# Mutations at the interface of a nanobody and a DNA gyrase inhibitor

The target is a DNA gyrase inhibitor from Eubacteriales.

Target sequence: MVEESSFSHGVTLDALDNAGKLITVENLDSFTVIYERKKGNYHQLPLEWCRFIEKYEHLATEETLYMECTIDDPTITDEDHCMYDLCQTVSSEQLVLKKNEHILLQNFQGGKYAAYHFKGFSQFLFMVYQEIFCRWFSKTGNQLDERRPIFDIYRLVGEDGYMEIDICFPLK

Starting nanobody, numbered sequentially along the chain: EVQLVESGGGLVQAGGSLRLSCVASGINAYARRLAWYRQPPGNERDWVATIYRIYISYADSVKGRFTVSRDNAKNTLYLQMNSLEPEDTATYYCWDAKHDIWGQGTLVTVSS

A model of the two together, with the target as the first chain:
Amino acid sequence: MVEESSFSHGVTLDALDNAGKLITVENLDSFTVIYERKKGNYHQLPLEWCRFIEKYEHLATEETLYMECTIDDPTITDEDHCMYDLCQTVSSEQLVLKKNEHILLQNFQGGKYAAYHFKGFSQFLFMVYQEIFCRWFSKTGNQLDERRPIFDIYRLVGEDGYMEIDICFPLK
Amino acid sequence: EVQLVESGGGLVQAGGSLRLSCVASGINAYARRLAWYRQPPGNERDWVATIYRIYISYADSVKGRFTVSRDNAKNTLYLQMNSLEPEDTATYYCWDAKHDIWGQGTLVTVSS
């Protein structure tokens, strides 16, 4: 059983209470998604999710996962010109049904991932990157696989910017 | 047949908390656009919150105080209400947008 000691929570304040215990290591199979590429301001993301979900509801199941993958390098592309993909997973059974529709598909390579289980407002997402790159990789000896994309699995997204997402970091 | 049954209403003092439940049958609560509405005494029904798969939105009057959640295994929608004020006094309803079906409502009374 892997557990965080209560003593480690006594060292620093609120930010460290979320550290480490919010990260799990997952092995994911490769999967295929329906996607739509979006351009523009991320402030519209909750409404874009609402539209996307409604548009593809006829192809969704109770097992469908909703994912976002950022395409542009955030250090280069400004907020109004960022490109990202909104995605929903499809099963092999559903792939047969899609031949009659104009639907874009892409594949995500499976493998080992660190999943940061984030719950909070979007302005605090920087804490995820701070925790994983400044502490978790060093602590565990894991390395980012820079050949695969980082993607977010969405559990909840609100118009007020609150979200519950798993930020998936590919590992070597 | 689609049915929505609310529960959890009651009397609570201002500043208090209350959790409402909406048990759905005949539909999948995760896959359906569901909403909480409330009807203050002598007034029209006001939208409170909507949830649909991963998407959620709230009325400005309840943001930060009310939280919608869902238990998919129990096919149940919840409304956690914190920092209640007398103006939150209303009958609270769960609504299925697709079929235009309402629950029976559950009364919340917030005393000063």
């Amino acid at each position: 059983m892997v557990e965080e000691s209560s003593f480690s929570h006594g060292v620093t304040l609120d930010a460290l209470d979320n550290a480490g215990k919010l990260i799990t290591v997952e092995n994911l199979d490769s999967f295929t998604v329906i996607y739509e590429r979006k351009k523009g301001n991320y402030h519209q993301l909750p409404l874009e999710w609402c539209r996307f979900i409604e548009k593809y509801e006829h192809l969704a199941t109770e097992e469908t996962l909703y994912m976002e993958c950022t395409i542009d390098d955030p250090t280069i592309t400004d907020e109004d010109h960022c490109m990202y993909d909104l995605c929903q997973t499809v099963s092999s059974e559903q792939l047969v049904l899609k031949k009659n529709e104009h639907i874009l598909l892409q594949n995500f390579q499976g493998g080992k991932y660190a999943a940061y289980h984030f719950k909070g407002f979007s302005q605090f997402l920087f804490m995820v990157y701070q925790e994983i790159f400044c502490r978790w990789f060093s602590k565990t000896g894991n390395q980012l696989d820079e050949r695969r994309p980082i993607f977010d699995i969405y559990r909840l997204v609100g118009e007020d910017g609150y979200m519950e997402i798993d930020i998936c970091f590919p590992l070597k | 047949e689609v049915q929505l049954v609310e529960s959890g209403g009651g009397l609570v003092q201002a500043g208090g908390s209350l959790r409402l439940s909406c048990v759905a049958s005949g539909i999948n609560a995760y896959a359906r656009r569901l909403a909480w509405y409330r009807q203050p005494p002598g007034n029209e029904r006001d939208w409170v919150a909507t949830i649909y798969r991963i998407y959620i939105s709230y009325a400005d009057s309840v943001k930060g105080r009310f939280t919608v959640s869902r238990d998919n295994a129990k096919n149940t929608l919840y409304l956690q209400m914190n920092s209640l004020e007398p103006e939150d006094t209303a009958t609270y309803y769960c609504w299925d947008a697709k079929h235009d079906i309402w629950g029976q409502g559950t009364l919340v009374t917030v005393s000063s």

All structures and outcomes described here are computational predictions of the binding interface, not measurements.

## The CDR2 segment

Trial 1 introduces I54L into the starting design and is predicted to loosen its grip greatly. Binder Ile54 lies against target Trp49, Ile53, Tyr66, Tyr154, Arg155 and Val157, and pairs backbones with Val157. The leucine variant cannot be placed reliably, suggesting that this largely hydrophobic pocket selects for shape as well.

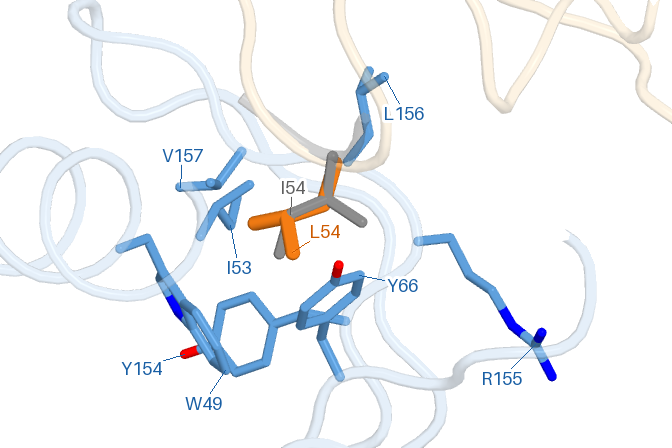
I54L near target Trp49, Tyr66 and Tyr154, with the old side chain gray, the new one orange and target residues blue. Throughout, dashed lines are the polar contacts of just the one model drawn; only those that persist from model to model count as bonds in the text.

In trial 2, R53K would make predicted binding weaker. Binder Arg53 forms a salt bridge with target Glu57 and hydrogen bonds to Tyr66 and the Thr61 backbone. Lysine still rests against target Ile53 and Tyr66 but loses these polar contacts, probably because its amine cannot span the partners that a broad guanidinium group reaches.

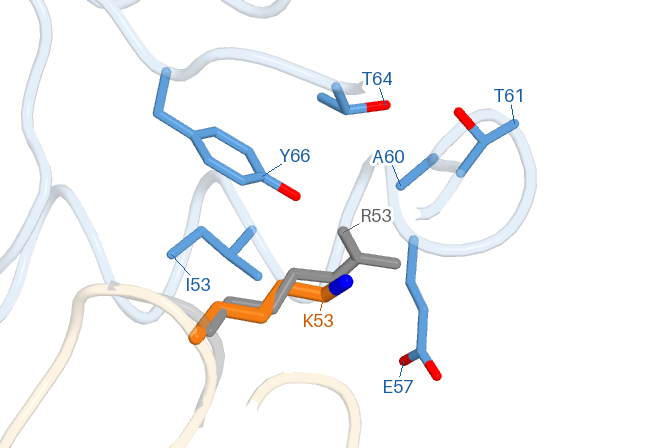
R53K with target Glu57, Thr61 and Tyr66.

With I56L, in trial 3, the binder is expected to bind about as tightly, and the starting design remains the current lead. Either side chain contacts target Leu156, and the backbone hydrogen bonds to Val157 and Glu159 persist.

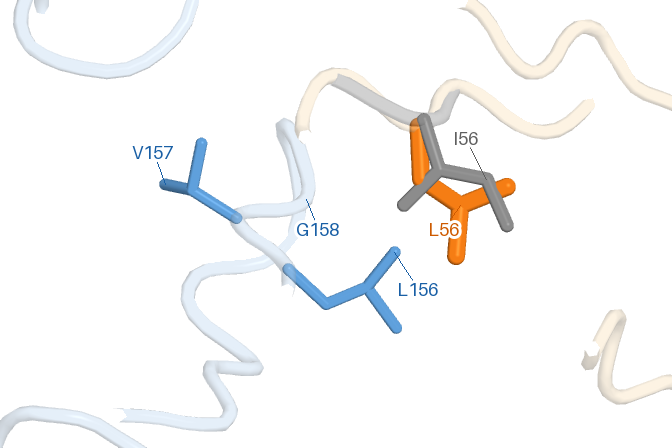
I56L with target Leu156, Val157 and Gly158.

The Y30I, I51P, Y55R and S57G variant of trial 4 is predicted to bind far less tightly than the current lead. Binder Tyr55 originally contacts target Pro46, Cys50 and Glu159, and binder Ser57 also meets Glu159. The variant yields no dependable complex. Proline and glycine may disturb the CDR2 backbone, but no mutation can be singled out.

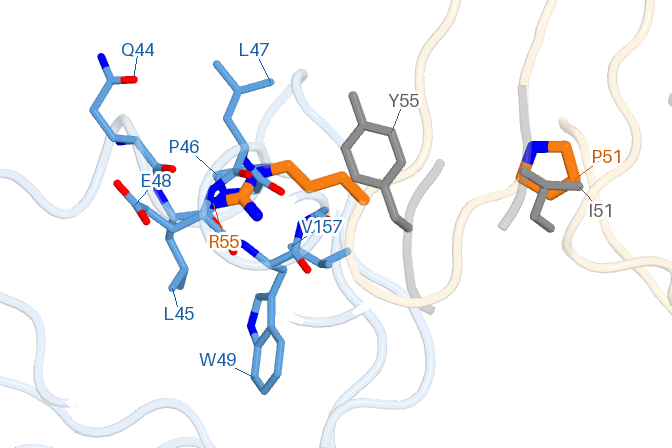
Y55R and I51P, laid onto the earlier pose, near target Pro46, Trp49 and Cys50.

## CDR1 and the neighbouring CDR2 contacts

In trial 5, grafting N28S, Y30R, A31T and R33K onto the current lead leaves its modelled grip about unchanged, and the set is not kept. Binder Ser28 retains a hydrogen bond to target Glu62, and binder Arg30 and Thr31 form new ones to that residue. Position 33 loses its salt bridge to target Glu54, so gains and losses may cancel.

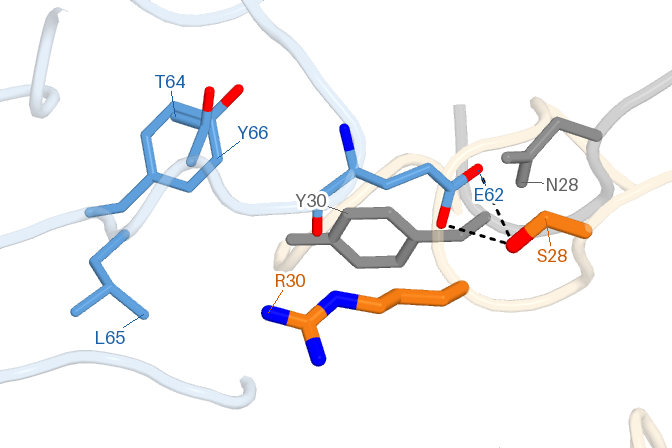
Y30R and N28S with target Glu62, Thr64 and Tyr66.

On the prediction for trial 6, Y55F would make binding much weaker. Without its hydroxyl, the ring loses the hydrogen bond to target Glu159 and trades contact with Pro46 and Glu159 for Trp49 and Ile53. Other losses include the backbone bond from binder Ile56 to target Glu159, so the hydroxyl may help hold this segment in register.

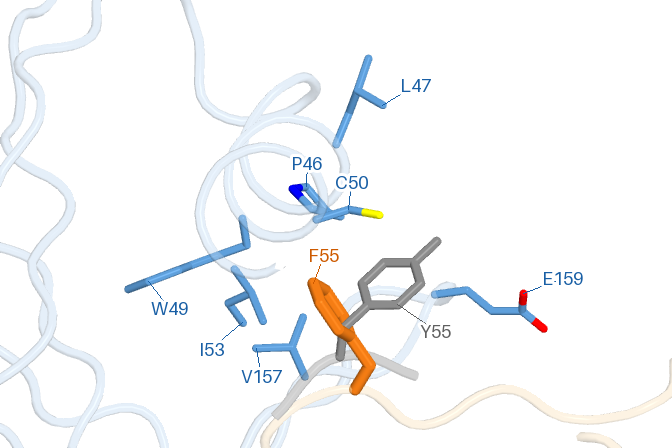
Y55F with target Pro46, Trp49, Cys50 and Glu159.

With Y30K, R33K, I56L and H99N, in trial 7, the binder is expected to bind more tightly, and this variant becomes the current lead. Binder Lys30 and Lys33 only graze target Glu62 and Glu54, respectively. Binder Leu56 keeps isoleucine's contacts, Asn99 makes no lasting contact, and Ala31 now settles against target Glu62. These modest shifts do not clearly explain the gain or assign it to one mutation.

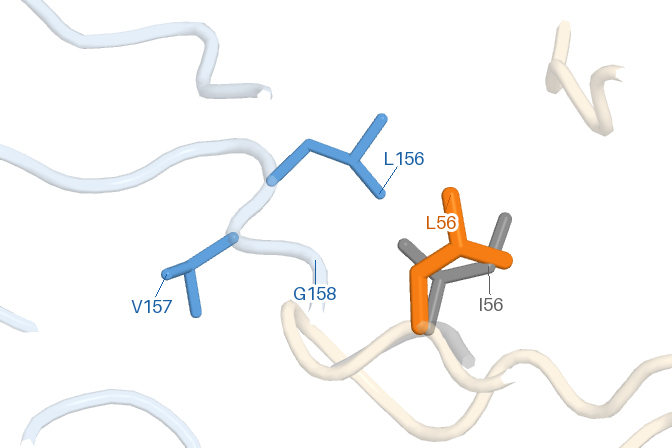
I56L beside target Leu156, Val157 and Gly158.

The A31T variant of trial 8 is predicted to bind more tightly than the current lead and replaces it. Like alanine, threonine lies against target Glu62, and its extra bulk may improve the fit. In this model binder Arg53 regains a hydrogen bond to target Tyr66 that was absent in trial 7. Binder Lys30 also bonds to the target Glu62 backbone, and binder Lys33 pairs with target Glu54.

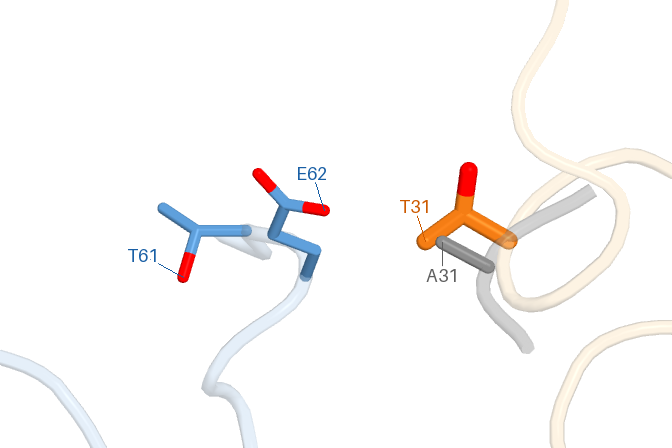
A31T with target Thr61 and Glu62.

## The hydrophobic pocket and its rim

Trial 9 adds T31H, K33L, Y52H and I54Q to the current lead and sharply loosens its computed grip. No reliable binding mode emerges. The set puts a polar amide at the pocket position, removes the charge facing target Glu54, and replaces binder Tyr52, which hydrogen bonds to target Glu57. Any of these could contribute.

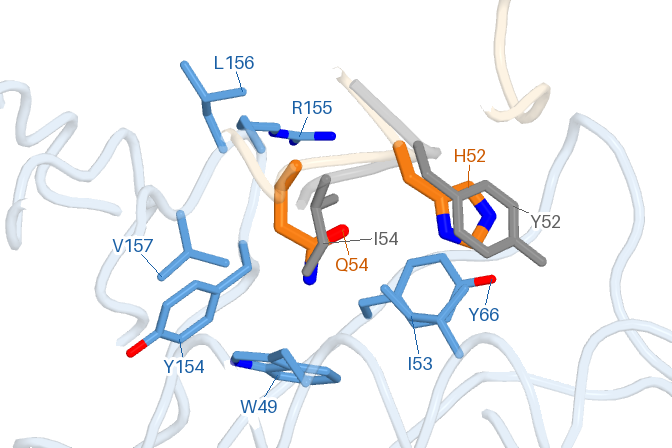
I54Q and Y52H, laid onto the earlier pose, near target Trp49, Ile53 and Tyr66.

In trial 10, Y52L, I54L, Y55N and S57G together would make predicted binding far weaker. The binder loses the tyrosines that meet target Glu57 and Glu159, and its placement becomes uncertain. I54L was damaging alone in trial 1, so this result says little about the other mutations.

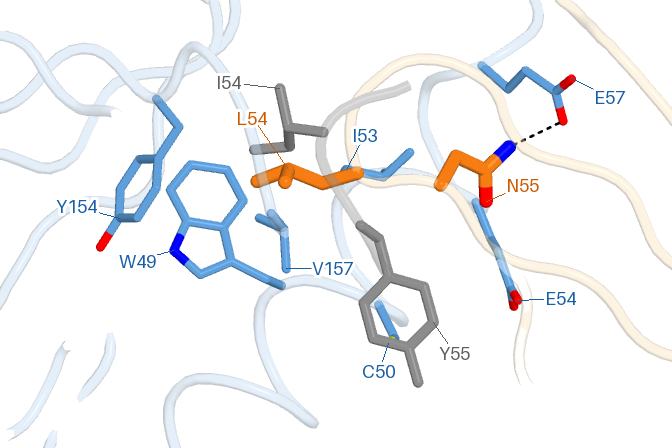
I54L and Y55N with target Trp49, Cys50 and Ile53.

With L56I, in trial 11, the binder is expected to bind less tightly. Position 56 keeps its contacts, while elsewhere binder Lys33 loses target Glu54 and binder Tyr58 and Lys63 gain contacts with target Glu159. These changes offer no clear explanation. Because the opposite exchange was neutral in trial 3, the preference for leucine appears to depend on the surrounding sequence.

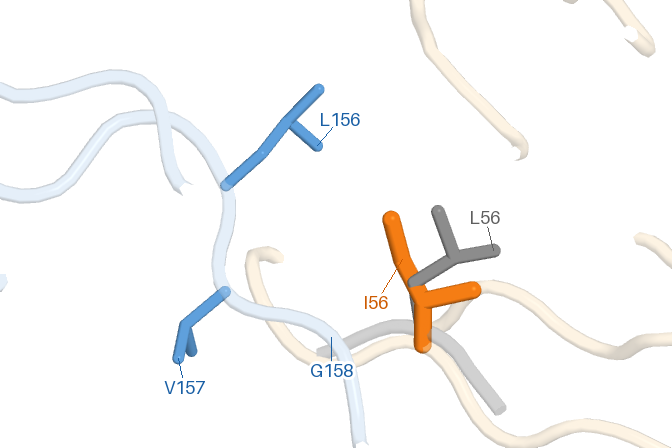
L56I with target Leu156, Val157 and Gly158.

The K30H, K33I, R53V and Y55N variant of trial 12 should, by prediction, bind far less tightly than the current lead. It has no well-defined position on the target. Removing the basic residues that face target Glu62, Glu54 and Glu57 plausibly spoils charge complementarity, although this cannot be separated from the loss of binder Tyr55.

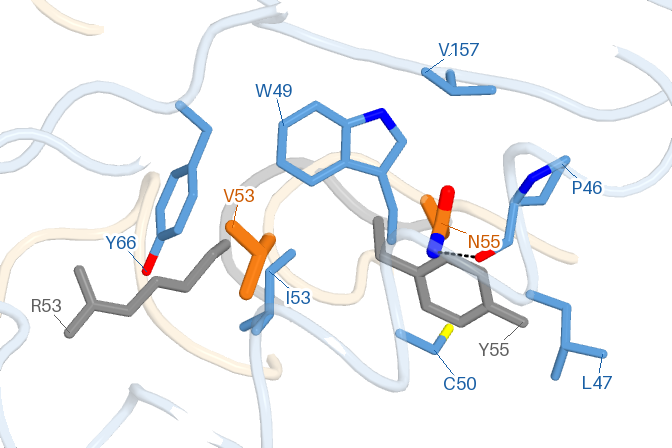
R53V and Y55N with target Pro46, Ile53 and Tyr66.

In trial 13, placing I54D in the current lead greatly loosens its predicted grip. The complex can no longer be modelled with confidence. Aspartate offers little nonpolar surface to target Trp49, Ile53 and Val157, and burying its charge among them is probably costly.

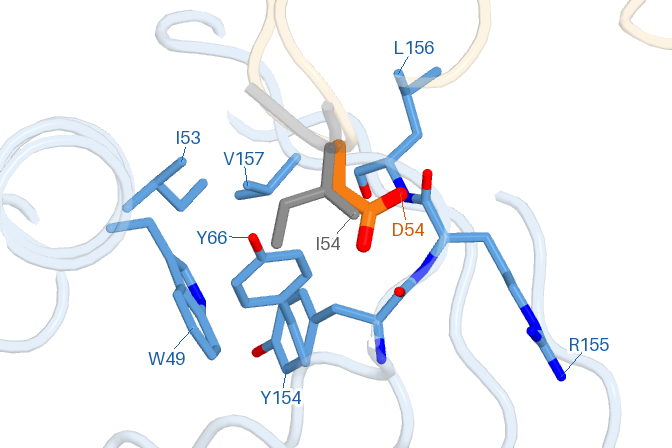
I54D, laid onto the earlier pose, near target Trp49, Ile53 and Val157.

On the prediction for trial 14, L56W would make binding much weaker. Tryptophan keeps the backbone hydrogen bonds and extends its packing from target Leu156 to Val157, Gly158 and Tyr162. The wider contact does not account for the loss, though the bulky indole may fit only with strain.

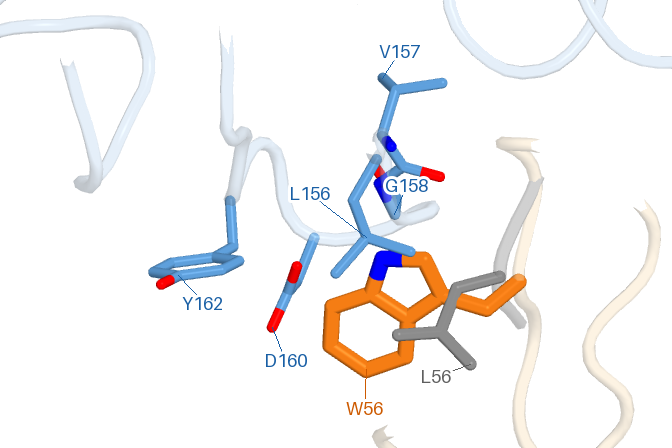
L56W with target Leu156, Gly158 and Tyr162.

With Y55N, in trial 15, the binder is expected to bind less tightly. Asparagine stays against target Cys50 and bonds to the Pro46 backbone, but no longer reaches Glu159. Binder Lys33 and Tyr52 also lose contacts with target Glu54. The penalty is milder than that of Y55F in the starting design, hinting that hydrogen bonding matters more here than a ring alone.

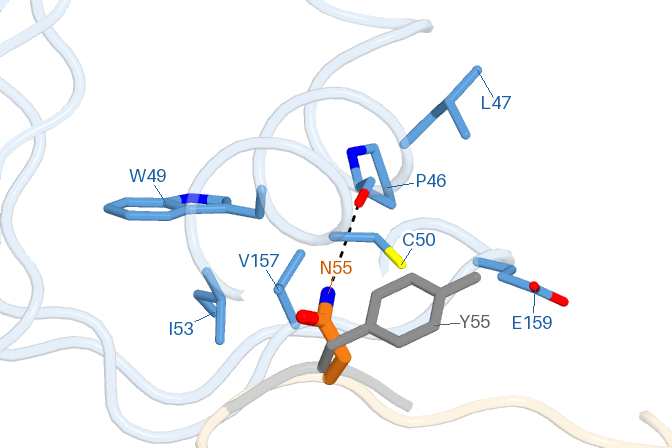
Y55N with target Pro46, Cys50 and Glu159.

## Contacts with target Glu62, Glu54 and Leu156

The N28S variant of trial 16 is predicted to bind about as well as the current lead and is not retained. Serine's hydroxyl hydrogen bonds to target Glu62 as asparagine does, so either small polar residue seems adequate.

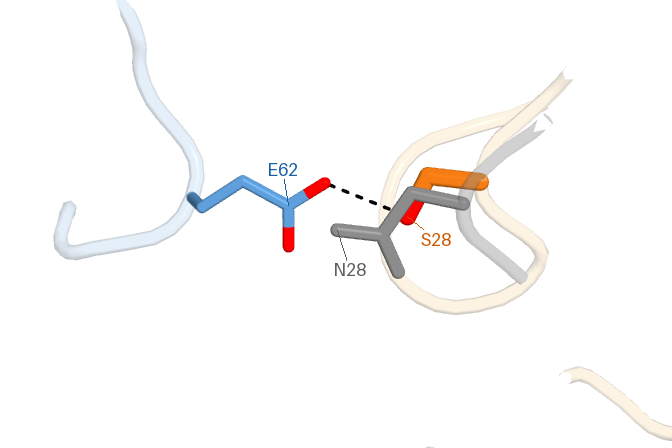
N28S with target Glu62.

In trial 17, grafting K33R onto the current lead leaves its computed grip essentially unchanged, and lysine stays. Both residues form the salt bridge to target Glu54, suggesting that this contact needs a positive charge more than a particular shape.

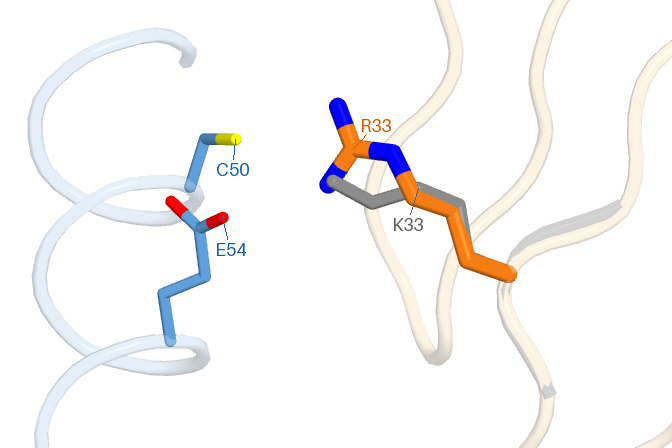
K33R with target Cys50 and Glu54.

In trial 18, L56D would make predicted binding weaker. Aspartate preserves the backbone bonds and still touches target Leu156, but binder Tyr55 and Arg53 lose their hydrogen bonds to target Glu159 and Tyr66, respectively. A carboxylate probably suits neither the nonpolar leucine nor the nearby glutamate.

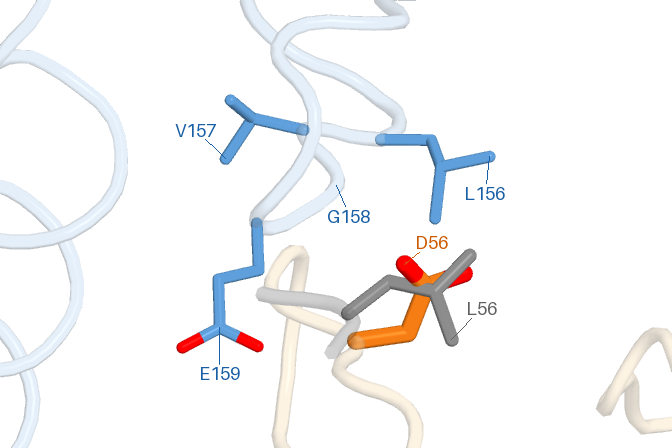
L56D with target Leu156, Val157 and Glu159.

## The interface as a whole

The best design carries Y30K, R33K, I56L and H99N from trial 7 and A31T from trial 8. It is predicted to bind far more tightly than the starting nanobody, with a confidently modelled interface.

Final sequence: EVQLVESGGGLVQAGGSLRLSCVASGINAKTRKLAWYRQPPGNERDWVATIYRIYLSYADSVKGRFTVSRDNAKNTLYLQMNSLEPEDTATYYCWDAKNDIWGQGTLVTVSS

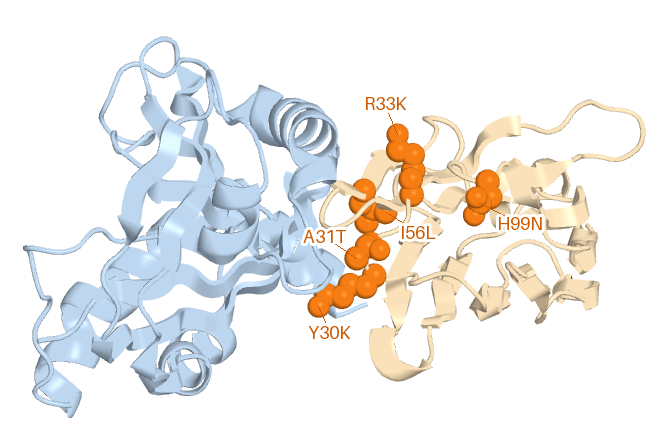
The final complex, with the target pale blue, the binder pale orange and side chains that differ from the start as orange spheres.

The predictions favor an interface carried by binder positions 52 to 56. Position 54 calls for isoleucine in the hydrophobic pocket, and position 53 for arginine reaching target Glu57, Thr61 and Tyr66. Position 55 prefers tyrosine, with its hydroxyl on target Glu159. Position 56 does best with leucine against target Leu156, its backbone paired with the target's. Binder Tyr52 also engages target Glu57, although it is never varied alone.

Around this core, the models favor CDR1 residues that complement target Glu62 and Glu54: threonine at 31, lysine or arginine at 33, and asparagine or serine at 28. Binder Lys30 fits this pattern, but its contribution is not isolated. The predictions disfavor leucine or aspartate at 54, lysine at 53, phenylalanine or asparagine at 55, and bulky or acidic residues at 56. In this core, even a conservative mutation can be costly, and added contact need not improve predicted binding.